Q: The target is a bacterial DNA binding HTH domain-containing protein.

Target sequence: MNASAYGPAKPAAAPLVEVITMDNDKISAGKNALERCVSDCEKTVIIHALRRTKGNPSDAAAILGTTKRVLAGKIHKYEIDCTQFETH

Starting minibinder: MSREEEQREIIKYMVRYFIPFARLAKRMGMSDEEKIELFISHMREFGYSDRLLEMLRRAVEEVLASS

The predicted pose of the binder on its target:
Amino acid sequence: MNASAYGPAKPAAAPLVEVITMDNDKISAGKNALERCVSDCEKTVIIHALRRTKGNPSDAAAILGTTKRVLAGKIHKYEIDCTQFETH
Amino acid sequence: MSREEEQREIIKYMVRYFIPFARLAKRMGMSDEEKIELFISHMREFGYSDRLLEMLRRAVEEVLASS
């Protein structure tokens, strides 16, 4: 008999106890974490395209399916150092 | 590599980031459709082509259906 494993333990204890009010700081932190995931994705994809094109922004923009102007703004926004993709 | 091959590679990178994004969004109570639309809207703001965004949408839908 699996009384302790199946028992009607207070299954609602966790959900009901924590549902009263969402803290605005926790909601804002969650949204910030989502935006960080997206920005990290964008940075990684931009860096990949720049690496594949040896830092050539026109070729990188073509790979990304965007414009050189948009890419340049994103490189500036994310402070990406394009010199790291050039050969010595 | 051709441009098409590079774009498929870019989709792989985006999917790798979509997975932890979707897990976090689920914990915040977002539906699968809300996860997809939020992620895609950010990529659209970056100016990615409609073709790339369609490829991404299909890939992330497949990921959610498989998880």

A: All structures and outcomes here come from comparing computed models, not from measurement.

Q: The first step makes p.Glu6Gly and p.Leu24Glu in the binder's first helix. What happens?

A: Glu6 forms a salt bridge with target Arg52 and touches Ile63, while Leu24 rests on target Ala33 and Leu34. The variant is a better predicted binder and becomes the parent for the next step. Gly6 hardly reaches the target, Glu24 keeps leucine's contacts, and binder Glu9 and Pro20 now meet target His48 and Cys37. These additions may help, but this step cannot separate the mutations.

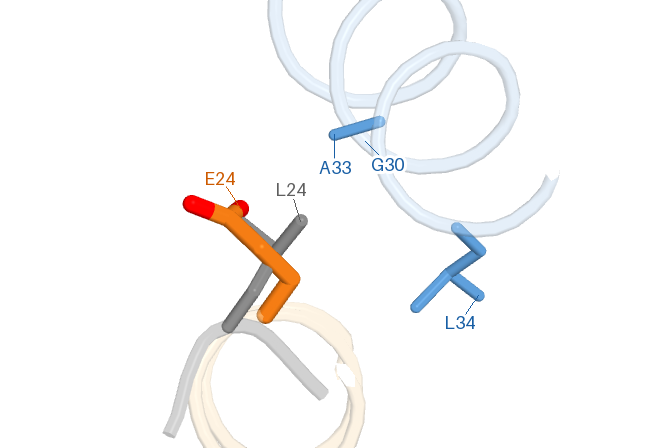
Binder p.Leu24Glu beside target Gly30, Ala33 and Leu34, with the old side chain gray, the new one orange and target residues blue. In every panel, a dashed line is a polar contact in that particular model; the text follows the consensus of the predictions, so the two can differ.

Q: What about p.Glu9Asp with p.Phe21Glu?

A: Glu9 hydrogen-bonds to target His48 and pairs with Arg52; Phe21 covers target Leu34, Cys37 and Val38. This is a far poorer predicted binder, so the parent stays. No reliable pose emerges, though putting a charge on that nonpolar patch is a plausible cause.

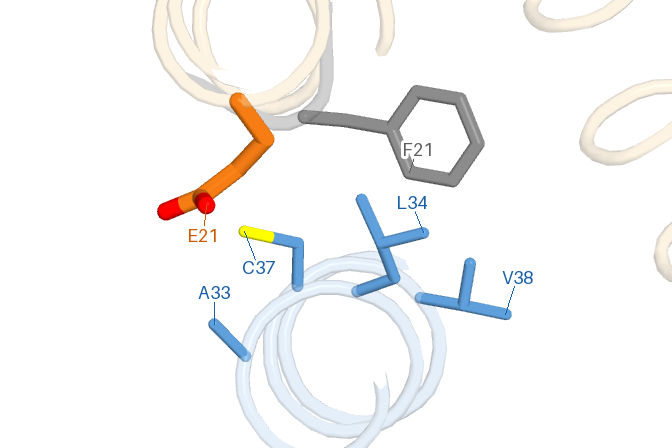
Binder p.Phe21Glu, laid onto the parent's pose, near target Leu34, Cys37 and Val38.

Q: And p.Gly6Glu, p.Tyr13Phe and p.Phe39Leu together?

A: Gly6 grazes target Arg52 and Ile63, Tyr13 lies against target Thr44 and His48, and Phe39, in the second helix, touches target Val38. The combination gives a much poorer predicted binder and is dropped. Its placement is too uncertain for contacts to explain why.

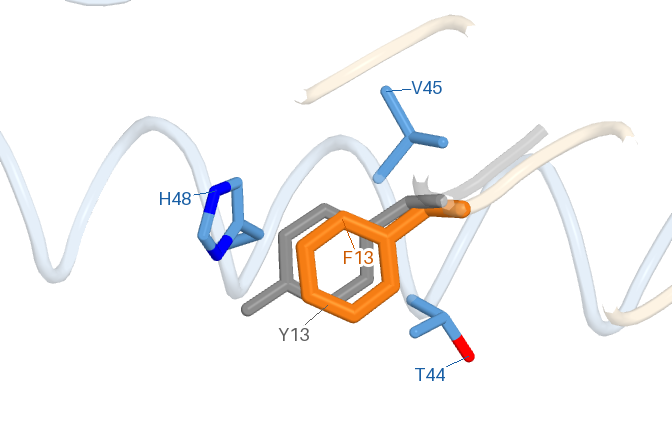
Binder p.Tyr13Phe beside target Thr44, Val45 and His48.

Q: What does p.Gly6Glu do alone?

A: Gly6 has only those glancing contacts. Predicted binding is about the same, and glycine stays. Glu6 regains the bridge to target Arg52, while binder Glu9 stops packing against target His48. This points to p.Leu24Glu as the source of the first gain, and suggests the previous loss involves position 13 or 39.

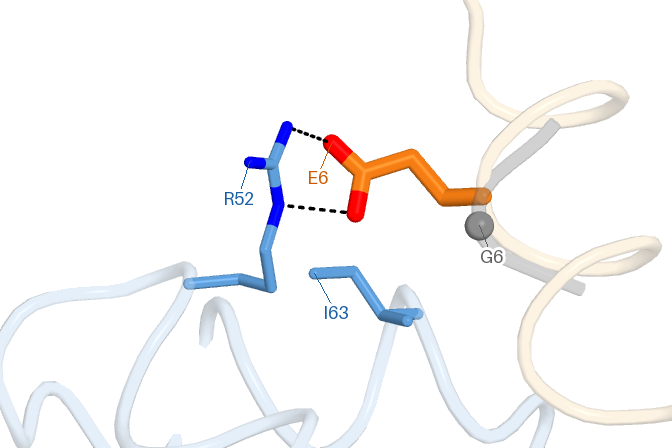
Binder p.Gly6Glu beside target Arg52 and Ile63.

Q: How do p.Phe21Met, p.Ala25Pro and p.Phe46Tyr fare?

A: Phe21 covers its nonpolar patch, Ala25 brushes target Leu34, and Phe46, in the second helix, lies on target Val38 and Glu42. They make a poorer predicted binder and are not kept. Met21 holds only target Leu34, Pro25 has no lasting contact, and Tyr46 adds target Ser39. Reduced coverage or proline's disruption of the helix could be responsible.

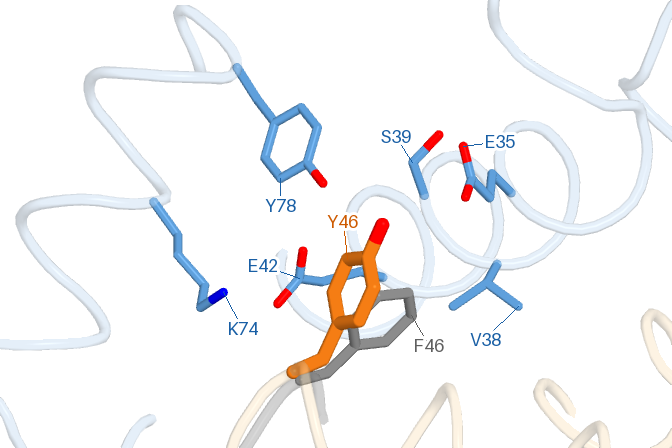
Binder p.Phe46Tyr near target Val38, Ser39 and Glu42, with the parent laid onto the new pose.

Q: What comes of p.Gln7Val?

A: Gln7, in the first helix, just reaches target Ala62 and Ile63. The variant is neither a better nor a poorer predicted binder, so Gln7 remains. Val7 settles on target Ile63 and binder Ile10 meets target His48, but this extra packing seems to add little.

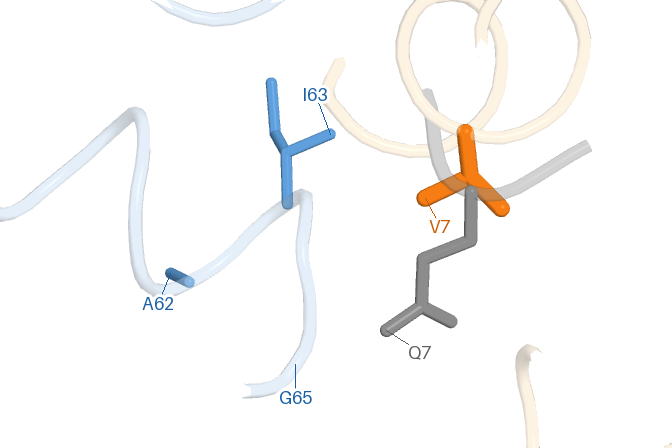
Binder p.Gln7Val beside target Ala62, Ile63 and Gly65.

Q: And p.Phe46Arg?

A: Phe46 sets its ring against target Val38 and the acidic Glu42. The result is a far better predicted binder and the new parent. Arg46 keeps that packing, forms salt bridges with target Glu35 and Glu42, and makes a backbone hydrogen bond to target Lys74. Binder Tyr48 also gains a hydrogen bond to target Glu42. Arginine probably suits this site because its hydrocarbon stem covers the valine while its charged tip complements the acids.

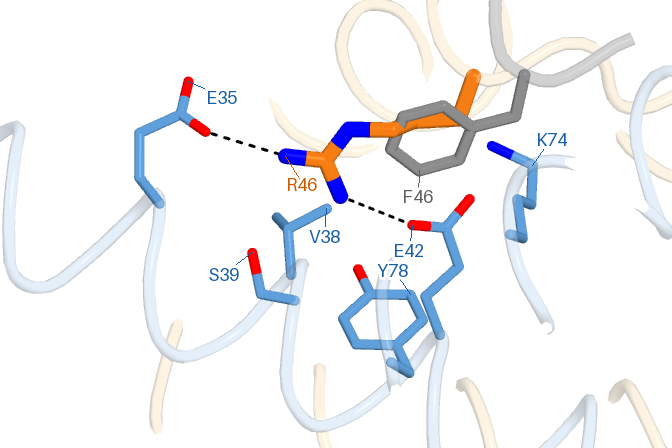
Binder p.Phe46Arg among target Glu35, Val38, Glu42 and Lys74.

Q: What follows from p.Phe21Arg, p.Glu24Asp and p.Ser49Asn?

A: Phe21 spans target Leu34, Cys37 and Val38; Glu24 touches target Gly30, Ala33 and Leu34; and Ser49, in a loop, bonds backbone to backbone with target Gly65. A far poorer predicted binder results, leaving the parent in place. Asn49 adds a hydrogen bond to target Gly65, but Arg21 keeps only target Leu34, and binder Pro20, Asp24 and Met28 lose their contacts. That end of the first helix appears to loosen.

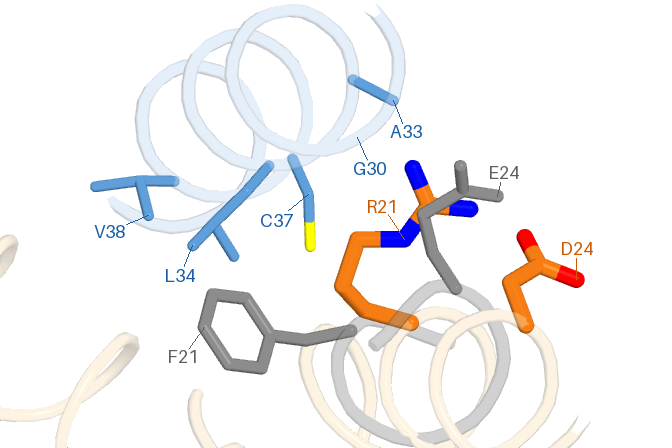
Binder p.Phe21Arg and p.Glu24Asp near target Gly30, Ala33, Leu34, Cys37 and Val38.

Q: What about p.Arg46Lys with p.Tyr48Phe?

A: Arg46 bridges target Glu35 and Glu42, while loop residue Tyr48 hydrogen-bonds to target Glu42 and touches Leu64. Predicted binding hardly changes, and the parent stands. Lys46 keeps the Glu42 bridge but sits near the target's positive Lys74 and Lys77; Phe48 rests on target Glu42, Val45 and Leu64. A positive charge and an aromatic ring seem to preserve what matters here.

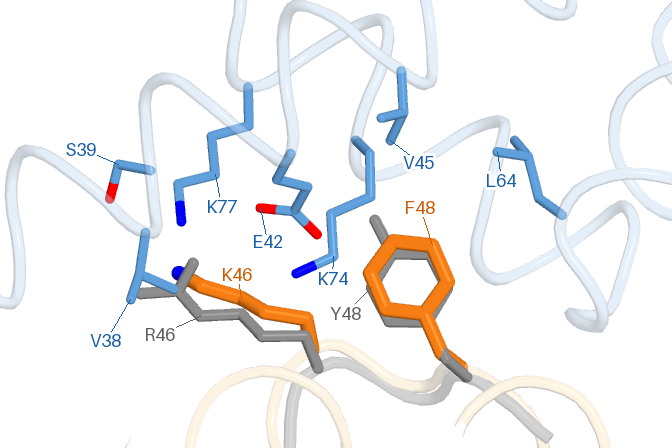
Binder p.Arg46Lys and p.Tyr48Phe near target Glu42, Val45, Leu64, Lys74 and Lys77.

Q: How does p.His42Lys do?

A: His42, in the second helix, leans on target Val38. The variant is a comparable predicted binder and is not adopted. Lys42 keeps that contact and pairs with target Glu35, perhaps adding little because binder Arg46 already engages that acid.

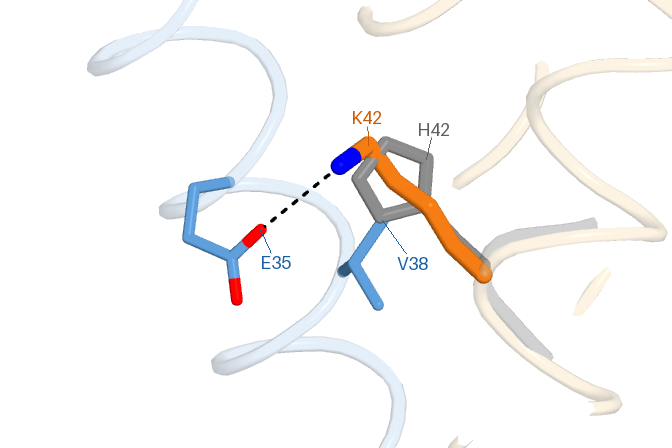
Binder p.His42Lys beside target Glu35 and Val38.

Q: And p.Ile10Tyr with p.Arg46Leu?

A: Ile10, in the first helix, nestles among target Val45, Ile63 and Leu64, and Arg46 holds the target's glutamates. This pair yields a much poorer predicted binder and is discarded. Tyr10 adds hydrogen bonds to target His48 and Ala49, but binder Glu9 loses His48, and Leu46 touches only target Lys74. Losing arginine's salt bridges probably hurts, and the bulky tyrosine may also displace its neighbors.

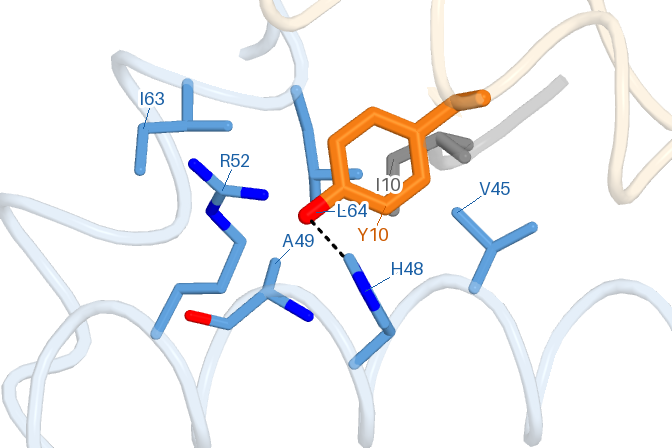
Binder p.Ile10Tyr among target Val45, His48, Ala49, Ile63 and Leu64.

Q: What does p.Val60Leu change?

A: Val60 sits in the third helix with no lasting target contact. Expected binding stays level, so valine is retained. Leu60 also lies off the interface, which likely explains the indifference.

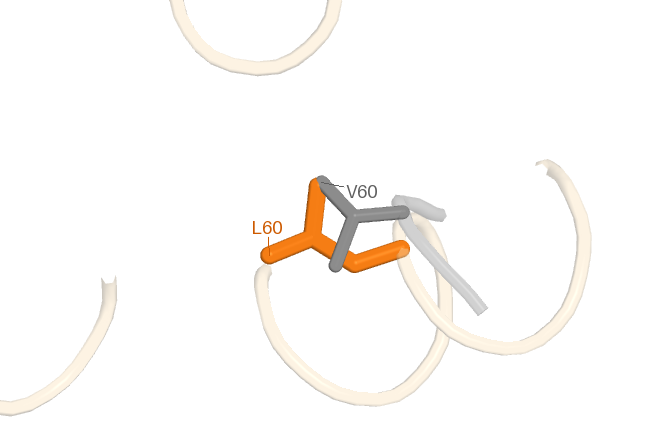
Binder p.Val60Leu, with no target residue close enough to draw.

Q: What happens with p.Tyr48Pro?

A: Tyr48 lies against target Glu42 and Leu64, hydrogen-bonding to the former. Proline makes this a far poorer predicted binder, and Tyr48 stays. Pro48 only skims target Leu64 and Gly65, and the backbone hydrogen bonds from binder Arg46 and Gly47 to target Lys74 and Thr66 disappear. Since phenylalanine is tolerated alongside Lys46, the lost ring and a distorted loop are likelier causes than the missing hydroxyl.

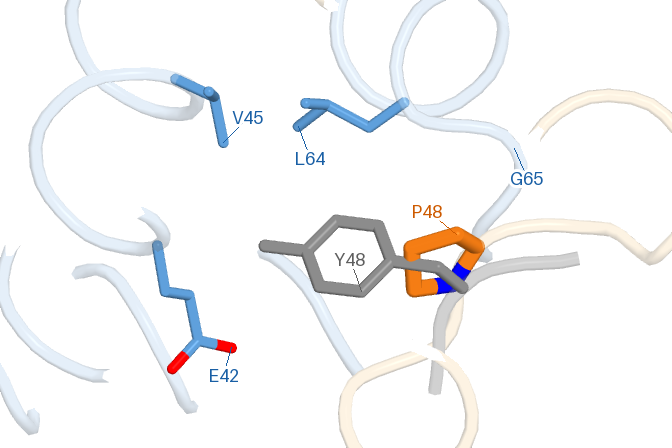
Binder p.Tyr48Pro beside target Glu42, Leu64 and Gly65.

Q: And with p.Tyr17Val?

A: Tyr17, midway along the first helix, covers target Asp40, Cys41 and Thr44 and hydrogen-bonds to that threonine. The variant is set aside as a far poorer predicted binder. Val17 touches only target Cys37 and Cys41, presumably lacking the reach and the hydroxyl to replace tyrosine.

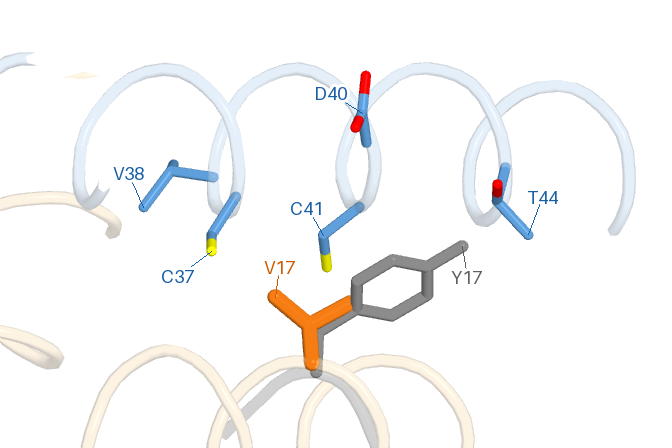
Binder p.Tyr17Val near target Cys37, Asp40, Cys41 and Thr44.

Q: How about p.Ser2Glu, p.Tyr17Met and p.Arg27Tyr?

A: Ser2 makes a backbone hydrogen bond to target Arg52, Tyr17 engages the same patch, and Arg27 has no stable contact. The parent remains, because this is a much poorer predicted binder. Glu2 loses the bond and Tyr27 stays clear. Met17 shifts toward target Val38, Glu42 and Val45 while keeping Cys41, and binder Glu24 and Met28 leave target Leu34. As with valine, losing target Asp40 and Thr44 may matter, though methionine's effect is not isolated.

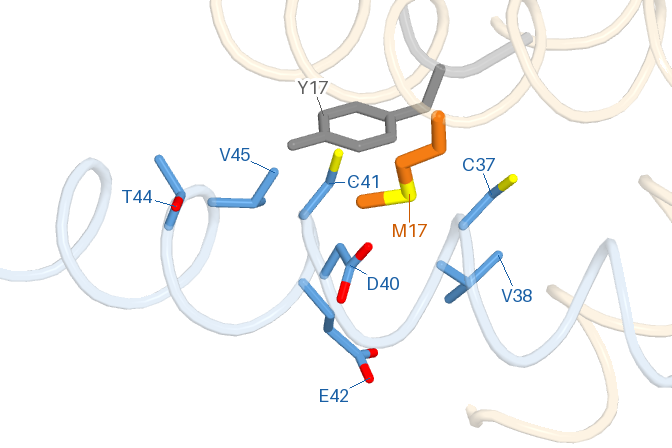
Binder p.Tyr17Met near target Val38, Asp40, Cys41, Glu42, Thr44 and Val45.

Q: What do p.Tyr13Ile, p.Val15Thr and p.His42Lys do?

A: Tyr13 rests on target Thr44 and His48, Val15 has no lasting contact, and His42 touches target Val38. Together the mutations give a better predicted binder, which becomes the parent. Ile13 adds target Val45, Thr15 stays off the interface, Lys42 bridges to target Glu35, and binder Gln7 hydrogen-bonds to the backbone of target Ala62. Because p.His42Lys alone changes little, isoleucine's nonpolar fit is a plausible contributor, but Thr15 or a joint effect cannot be excluded.

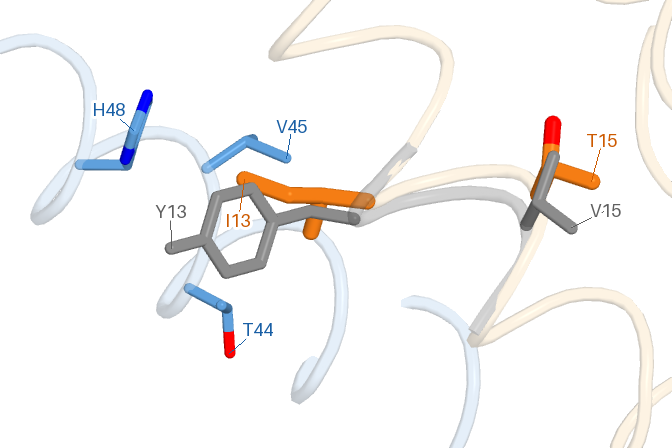
Binder p.Tyr13Ile and p.Val15Thr with target Thr44, Val45 and His48.

Q: Which design is best overall?

A: This latest parent, carrying p.Glu6Gly, p.Tyr13Ile, p.Val15Thr, p.Leu24Glu, p.His42Lys and p.Phe46Arg. It is a far better predicted binder than the start, with a confidently modelled interface.

Final sequence: MSREEGQREIIKIMTRYFIPFAREAKRMGMSDEEKIELFISKMRERGYSDRLLEMLRRAVEEVLASS

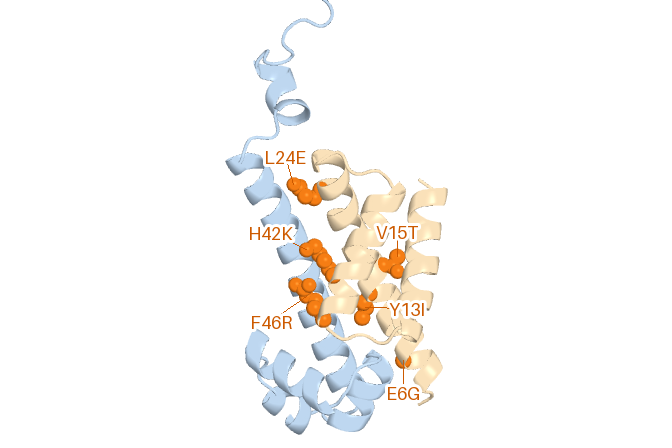
The final complex, with the target pale blue, the binder pale orange and side chains that differ from the start as orange spheres.

Q: What does this target want from a binder?

A: The predictions favor a largely nonpolar face on the first helix: binder Ile10, Ile13 and Met14 around target Val45, Tyr17 reaching target Thr44, and Phe21 covering target Leu34, Cys37 and Val38. At the edge of that patch, glutamate appears preferable to leucine at binder position 24.

The clearest preference is for a long, positive side chain at binder position 46, with arginine reaching target Glu35 and Glu42. The following loop is favored with an aromatic residue at 48 and backbone hydrogen bonds to target Gly65 and Thr66.

The predictions disfavor valine at binder position 17 and proline at 48. Every variant replacing Phe21 or Ile10 also fares worse, though always with other mutations present. An added salt bridge alone, at binder position 6 or 42, brings no clear gain in predicted binding.